Side-chain replacements in a nanobody designed against a Methylotenera phosphopantetheine-binding protein

Target, the phosphopantetheine-binding protein from Methylotenera (possibly a single domain of it): MTINEKKIPSVEEVSNALAKMIADKMEIDITTVLPESNLQELGLDSLDTFDIIFSAEDYFKIKVPNDQVKITTLQDVAVLVHQLILSQKS

Starting nanobody (VHH): QVQLVESGGGLVQPGGSLRLSCAASGFTISDYIMSWVRQAPGEGFEWVSSIGENGRTRDGDSAKGRFTTSRDDAKNTLYLQMSNLQPEDTGVYYCATSSLRDGYLQRLSWGQGTQVTVSS

Co-folded model of the target and the binder:
């Protein structure tokens, strides 16, 4: 039935991957990118934020729906991405 | 009524060039994030490039050095100038519109796509 059941990343693992993407893009210390961090306050403009979302879609092989989604903080994005991984990869 | 219509695709030989257009109606493209995305046969979607409200662009790895994204605000049209095309660039190219307001992302529209085929 199942050959390899593991490696659905946890919300925390998703958050860590997203934090690295953000830190690399913004050229800031990853330790300043926290789950509660407001993306706009980290300095991301609309294009930066879109780029992060698209990078996450490519990295995790998911598609964020056309519906309006809340992405104010890193945690918002991590929870959204995790939910999409569970729903779209299973 | 928001509408995006891609055009300019076709059959081209390796090394060739194409200019894709995405004519927008029902909204002003300079108010939104505009993107080019492509899908090769049997593959998922690949981000090609985006242009933000302020006119800055970001390119995906496949586009760097070969493709240029621009827009003509007077014509409300997004462009992708492609050069040095290779068979792996074959696919359907879509333009897409997104907004980010008050911490909410909404993808508003995708076009129906224009086919690019690179073959000798």

The site on the target combines a helical stretch from Ser46 to Glu57 with loop residues, chiefly Asp45 and those from Lys63 to Thr72. It presents hydrophobic side chains, including Leu47, Phe50, Ile53, Phe54 and Ile71, among several acidic ones. Residues are numbered sequentially along each chain, without an antibody numbering scheme. Every structure and outcome here is computed, and none rests on a binding measurement. Each variant is built on and compared with the reference, the best design up to that point.

1. S35R/Y104F underperforms the starting design in silico and has no reliable pose. In the reference, binder Ser35 in CDR1 only grazes target Phe50, while Tyr104 in CDR3 lies against the target loop at Gln68, Val69 and Lys70. A long, charged arginine may crowd Phe50, but the loss of the tyrosine hydroxyl could also be responsible.

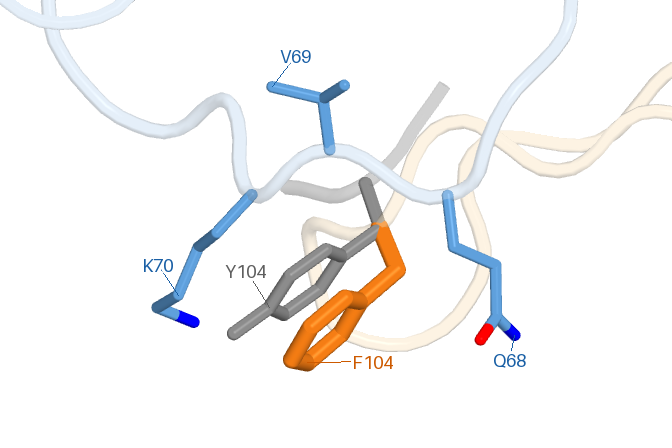
Y104F beside target Gln68, Val69 and Lys70, with the old side chain in gray, the new one in orange and target residues in blue. In every panel, a dashed line is a polar contact in that particular model; only those that persist from model to model count as bonds in the text.

2. S50M/E53Q ranks lower, and its placement on the target is uncertain. Both binder positions belong to CDR2: Ser50 rests on target Phe50, and Glu53 lies at the edge of contact with target Ser46. Methionine may need more room than the ring leaves, although its effect cannot be separated from the loss of the glutamate charge.

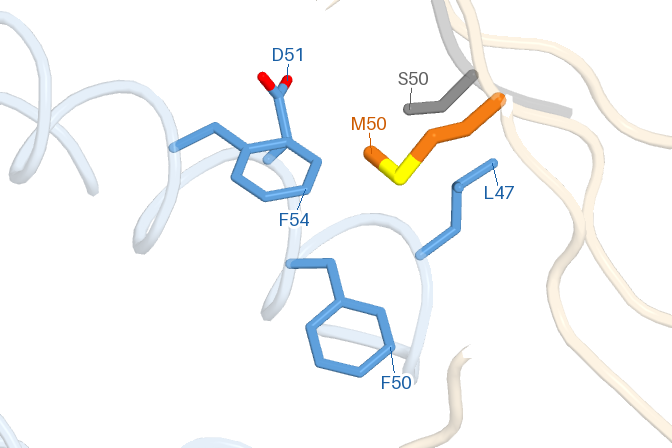
S50M with target Leu47, Phe50, Asp51 and Phe54.

3. S98T/L100K also underperforms, without a dependable model of the complex. In the reference CDR3, Ser98 touches target Phe50, and Leu100 fits against target Ser46, Thr49 and Ile71. Lysine would bring a charge into uncharged surroundings and threonine would add a methyl group beside the ring, so either could be at fault.

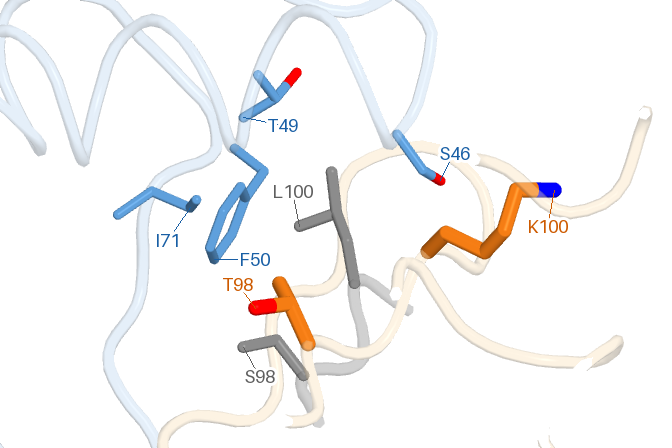
S98T/L100K, laid onto the reference pose, with target Ser46, Thr49, Phe50 and Ile71.

4. With G52F/L100P the design ranks lower and finds no convincing pose. Binder Gly52 in CDR2 just reaches target Leu47, and there may be no space there for a ring. Proline, meanwhile, removes the leucine that meets target Ser46, Thr49 and Ile71 and restricts the CDR3 backbone.

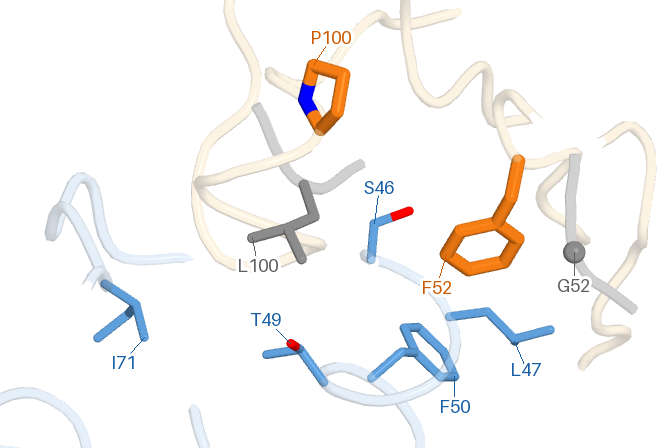
G52F/L100P with target Ser46, Leu47, Thr49, Phe50 and Ile71.

5. Y104H alone underperforms in silico, leaving the binding mode unresolved. The smaller, more polar histidine ring probably covers target Gln68, Val69 and Lys70 less well than the binder's tyrosine does. Aromatic character alone does not appear to suffice here.

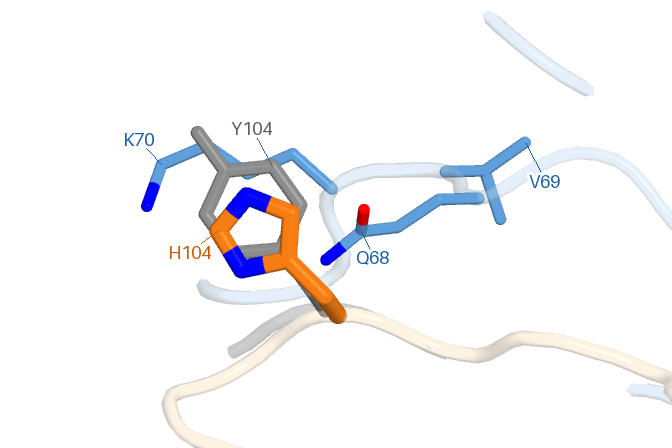
Y104H with target Gln68, Val69 and Lys70.

6. R107Y ranks below the reference and cannot be placed with confidence. Binder Arg107 in CDR3 forms a salt bridge with target Glu57 and leans on target Asn66. Tyrosine cannot supply the opposing charge, which suggests that this ion pair helps to position the loop.

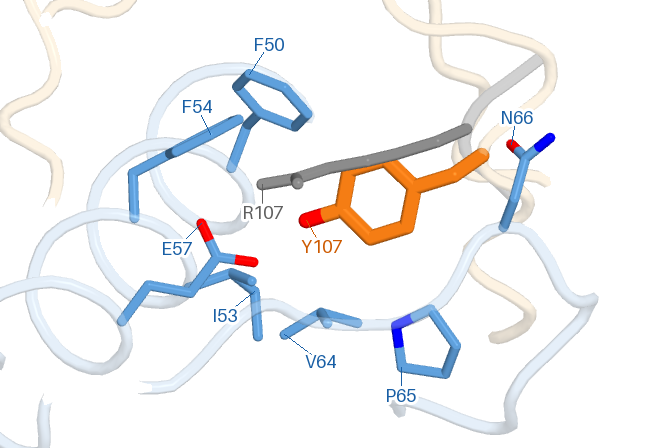
R107Y with nearby target residues, including Phe54, Glu57, Val64 and Asn66.

7. S98N/G103A underperforms, again with no trustworthy pose. Binder Gly103 in CDR3 makes a main-chain hydrogen bond with target Ile71. Alanine retains the groups needed for that bond but may not tolerate the same backbone shape. Alternatively, asparagine may be too large where binder Ser98 meets target Phe50.

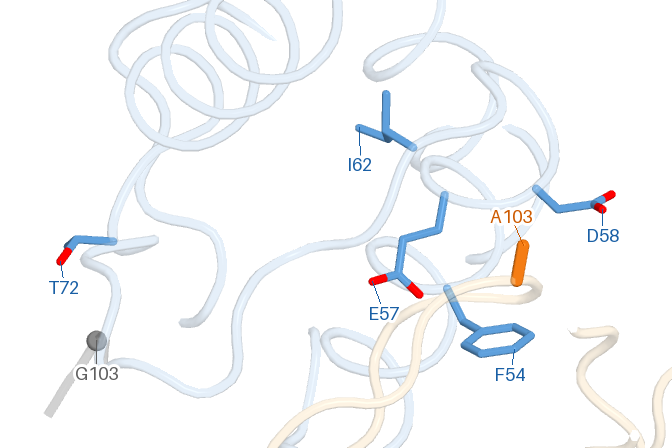
S98N/G103A, laid onto the reference pose and shown at G103A, with target Phe54, Glu57, Asp58, Ile62 and Thr72.

8. For R58N/Y104Q the ranking is lower and the complex poorly defined. Binder Arg58 in CDR2 lies on target Leu47 and pairs with Asp48, though it also approaches the like charge of target Lys25. Asparagine gives up that ion pair, and glutamine removes the ring that covers the target loop, so there are two plausible causes.

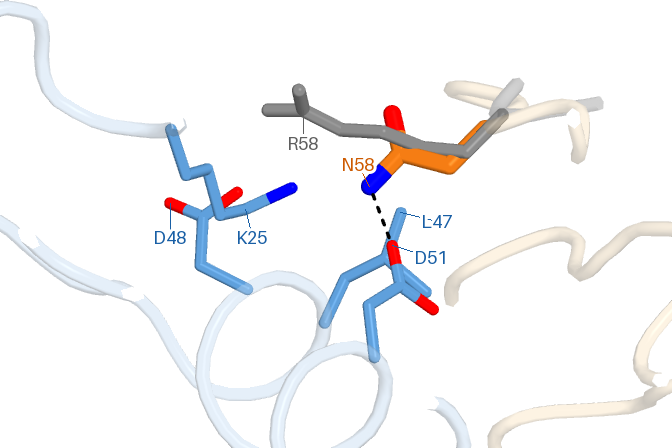
R58N with target Lys25, Leu47, Asp48 and Asp51.

9. L105I ranks lower, with no reliable pose, although it only moves a branch of the side chain. Binder Leu105 in CDR3 sits against target Ile53 and Ile71 and shares a main-chain hydrogen bond with Val69. Branching next to the backbone may disturb either interaction, implying that shape matters as well as hydrophobicity.

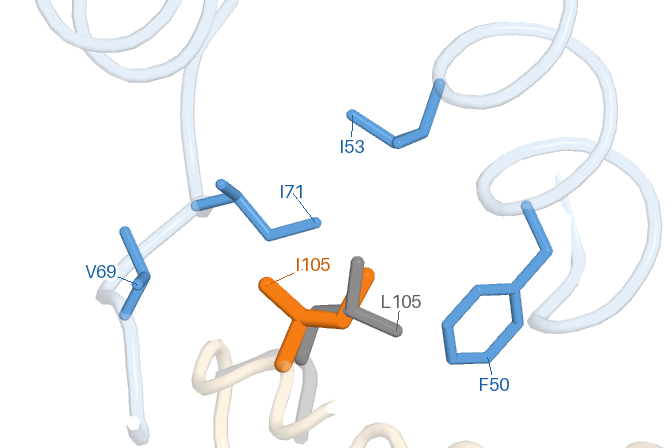
L105I with target Phe50, Ile53, Val69 and Ile71.

10. R58K/L105F outperforms the starting design in silico by a wide margin and becomes the reference. Binder Lys58 keeps the contact with target Leu47 and the salt bridge to Asp48, adds a bridge to Asp51, and avoids the close approach to Lys25. Binder Phe105 preserves the main-chain bond to target Val69 while extending its packing from Ile53 and Ile71 to Phe50, Val64 and Val69. Nearby, binder Gln106 gains a hydrogen bond to the backbone of target Asn66, and Arg107 loses its contact with that residue. Better charge pairing and a fuller hydrophobic pocket are both credible explanations, and neither replacement is tested alone.

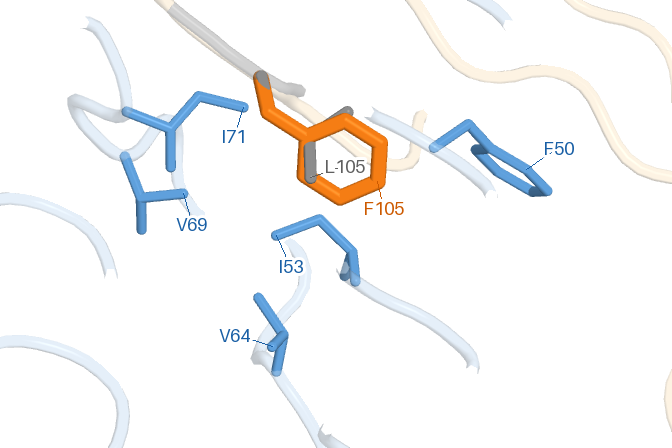
L105F with target Phe50, Ile53, Val64, Val69 and Ile71.

11. R56L ranks far below the new reference, and the pose becomes uncertain. Binder Arg56 in CDR2 forms salt bridges with target Asp45 and Asp48 while lying across Leu47. Leucine could offer nonpolar contact but nothing to the carboxylates, so the charge is probably the important feature.

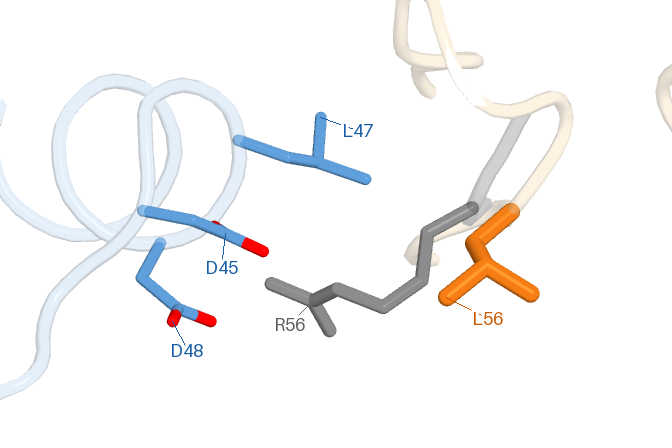
R56L with target Asp45, Leu47 and Asp48.

12. S50A outperforms the reference and is carried forward. Binder Ala50 touches target Phe50 as the serine did, and the binder's framework Trp47 now contacts the same ring. Removing the hydroxyl plausibly gives the ring a less polar, closer-fitting seat. Taken with the earlier methionine variant, this suggests that the side chain should be small as well as nonpolar.

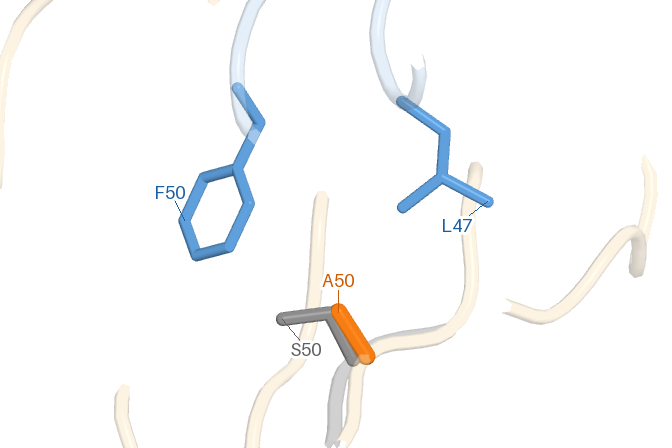
S50A with target Leu47 and Phe50.

13. I33V/G52Y underperforms severely and yields no credible pose. Binder Ile33 in CDR1 contacts target Ser46 and Phe50, and valine would shorten its reach. Tyrosine again places a ring where binder Gly52 skims target Leu47. Crowding would fit both aromatic variants at position 52, but each includes a second replacement.

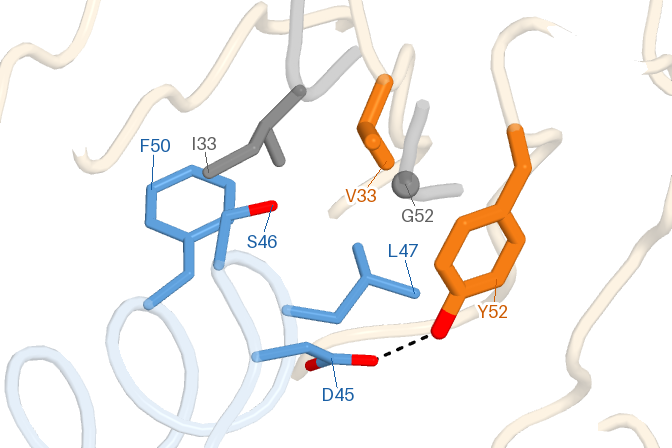
I33V/G52Y with target Asp45, Ser46, Leu47 and Phe50.

14. K58P ranks far lower. Binder Pro58 still touches target Leu47, but the salt bridges to Asp48 and Asp51 disappear, and binder Trp47 also loses contact with Asp51. The result supports a need for positive charge here, although proline may additionally distort the backbone.

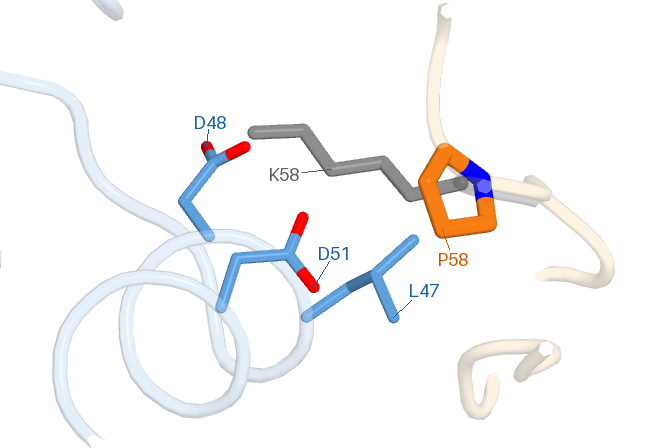
K58P with target Leu47, Asp48 and Asp51.

15. F105S greatly underperforms the reference, with no well-defined complex. Binder Phe105 occupies the pocket formed by target Phe50, Ile53, Val64, Val69 and Ile71, which a small, polar serine would leave largely empty. Serine could in principle keep the main-chain bond to Val69, so the loss probably reflects side-chain packing.

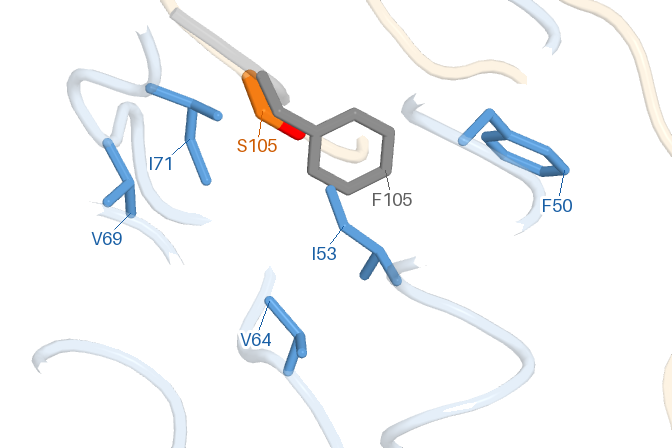
F105S with target Phe50, Ile53, Val64, Val69 and Ile71.

16. R56Q/D102A ranks lower. Binder Gln56 lacks the salt bridges to target Asp45 and Asp48 and only brushes Leu47. Binder position 102 in CDR3 has marginal contact with target Thr72 both before and after. The lost arginine is the likelier cause, in line with R56L, though this variant does not isolate it.

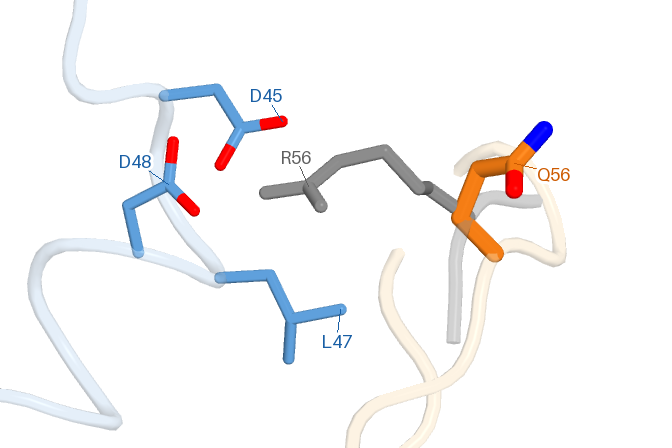
R56Q with target Asp45, Leu47 and Asp48.

17. S35L underperforms in silico. Binder Ser35 rests against target Phe50 in the current reference, and leucine does so too, but binder Ala50 loses its own contact with the ring. The larger side chain seems to compete with its neighbor for limited space, an interpretation that also fits the earlier arginine.

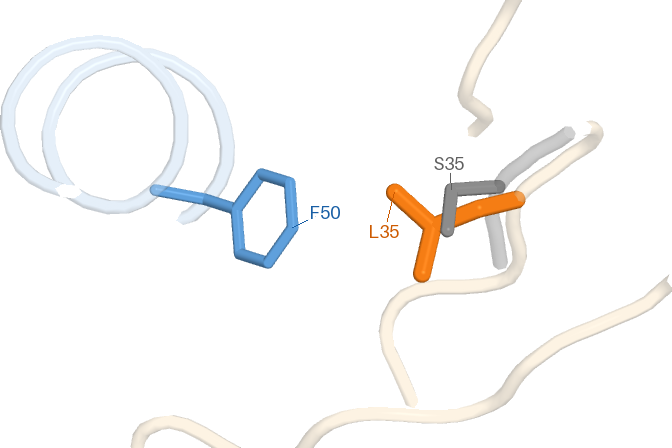
S35L with target Phe50.

18. L100V ranks higher and becomes the reference. Binder Val100 retains target Ser46 and Thr49 but no longer reaches Ile71. Elsewhere, binder Ile33 gains contact with target Leu47, while Phe105 loses contact with target Phe50. These exchanges do not clearly explain the improvement. A compact nonpolar residue may let the loops settle better, without the charge of lysine or the backbone constraint of proline.

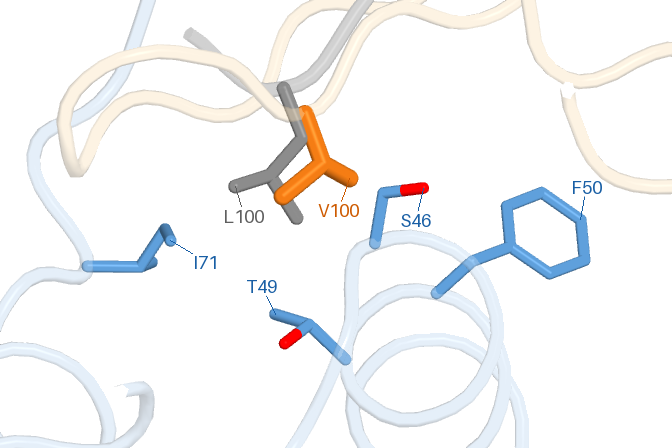
L100V with target Ser46, Thr49, Phe50 and Ile71.

19. G103D/Y104I ranks far lower. Binder Gly103 hydrogen-bonds through its backbone to target Ile71 and Thr72. Asp103 keeps the Ile71 bond and bonds to target Gln40 and Thr72, but the main-chain pairing with Thr72 is lost. Binder Ile104 touches only Gln68, giving up Val69 and Lys70. Binder Phe105 also loses its packing on target Val69, and Gln106 exchanges contact with target Asp67 for a hydrogen bond to Gln68. The new polar bonds apparently fail to offset a looser fit along the target loop, and either replacement could contribute.

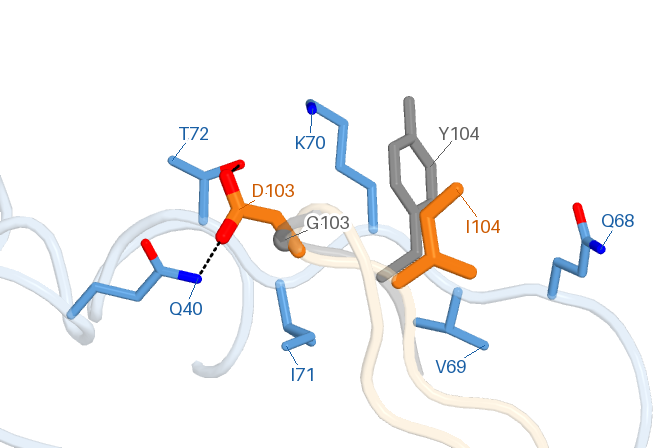
G103D/Y104I with target Gln40, Gln68, Val69, Lys70, Ile71 and Thr72.

The best design overall is variant 18, which carries S50A/R58K/L100V/L105F. It far outperforms the starting design in silico, and its interface is predicted with confidence.

Final nanobody: QVQLVESGGGLVQPGGSLRLSCAASGFTISDYIMSWVRQAPGEGFEWVSAIGENGRTKDGDSAKGRFTTSRDDAKNTLYLQMSNLQPEDTGVYYCATSSVRDGYFQRLSWGQGTQVTVSS

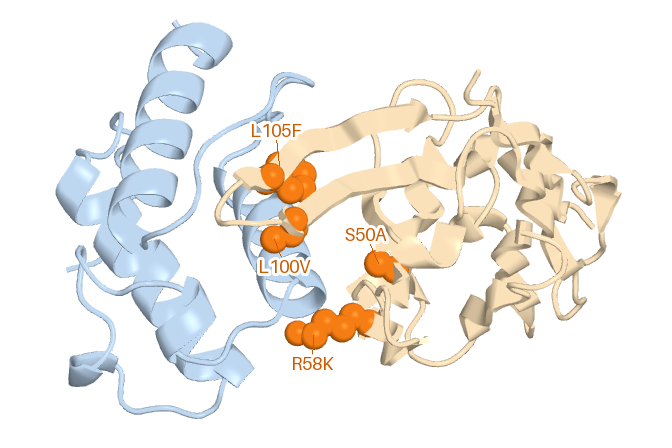
The whole final complex, with the target in pale blue, the binder in pale orange and the side chains that differ from the start as orange spheres.

Against this target, the predictions favor a close-fitting hydrophobic center flanked by positive charges. Binder position 105 calls for a large nonpolar side chain, with phenylalanine the best of those tried, in the pocket of target Ile53, Val64, Val69 and Ile71. Around target Phe50, binder Ile33 and Trp47 supply nonpolar surface, and small residues appear to suit the remaining space: Ser35, Ala50 and probably Ser98. Binder position 100 favors a compact valine against target Ser46 and Thr49.

At the acidic margins, the models favor binder Arg56 facing target Asp45 and Asp48, Lys58 facing Asp48 and Asp51, and Arg107 facing Glu57. Along the target loop, they favor Tyr104 over Gln68 to Lys70, with binder Gly103 and Phe105 providing main-chain hydrogen bonds. They disfavor removing those positive charges, replacing the tyrosine, putting serine or isoleucine at position 105, and adding bulk beside target Phe50. Binder Gly52 and Gly103 are also best left in place, although that evidence comes only from paired replacements.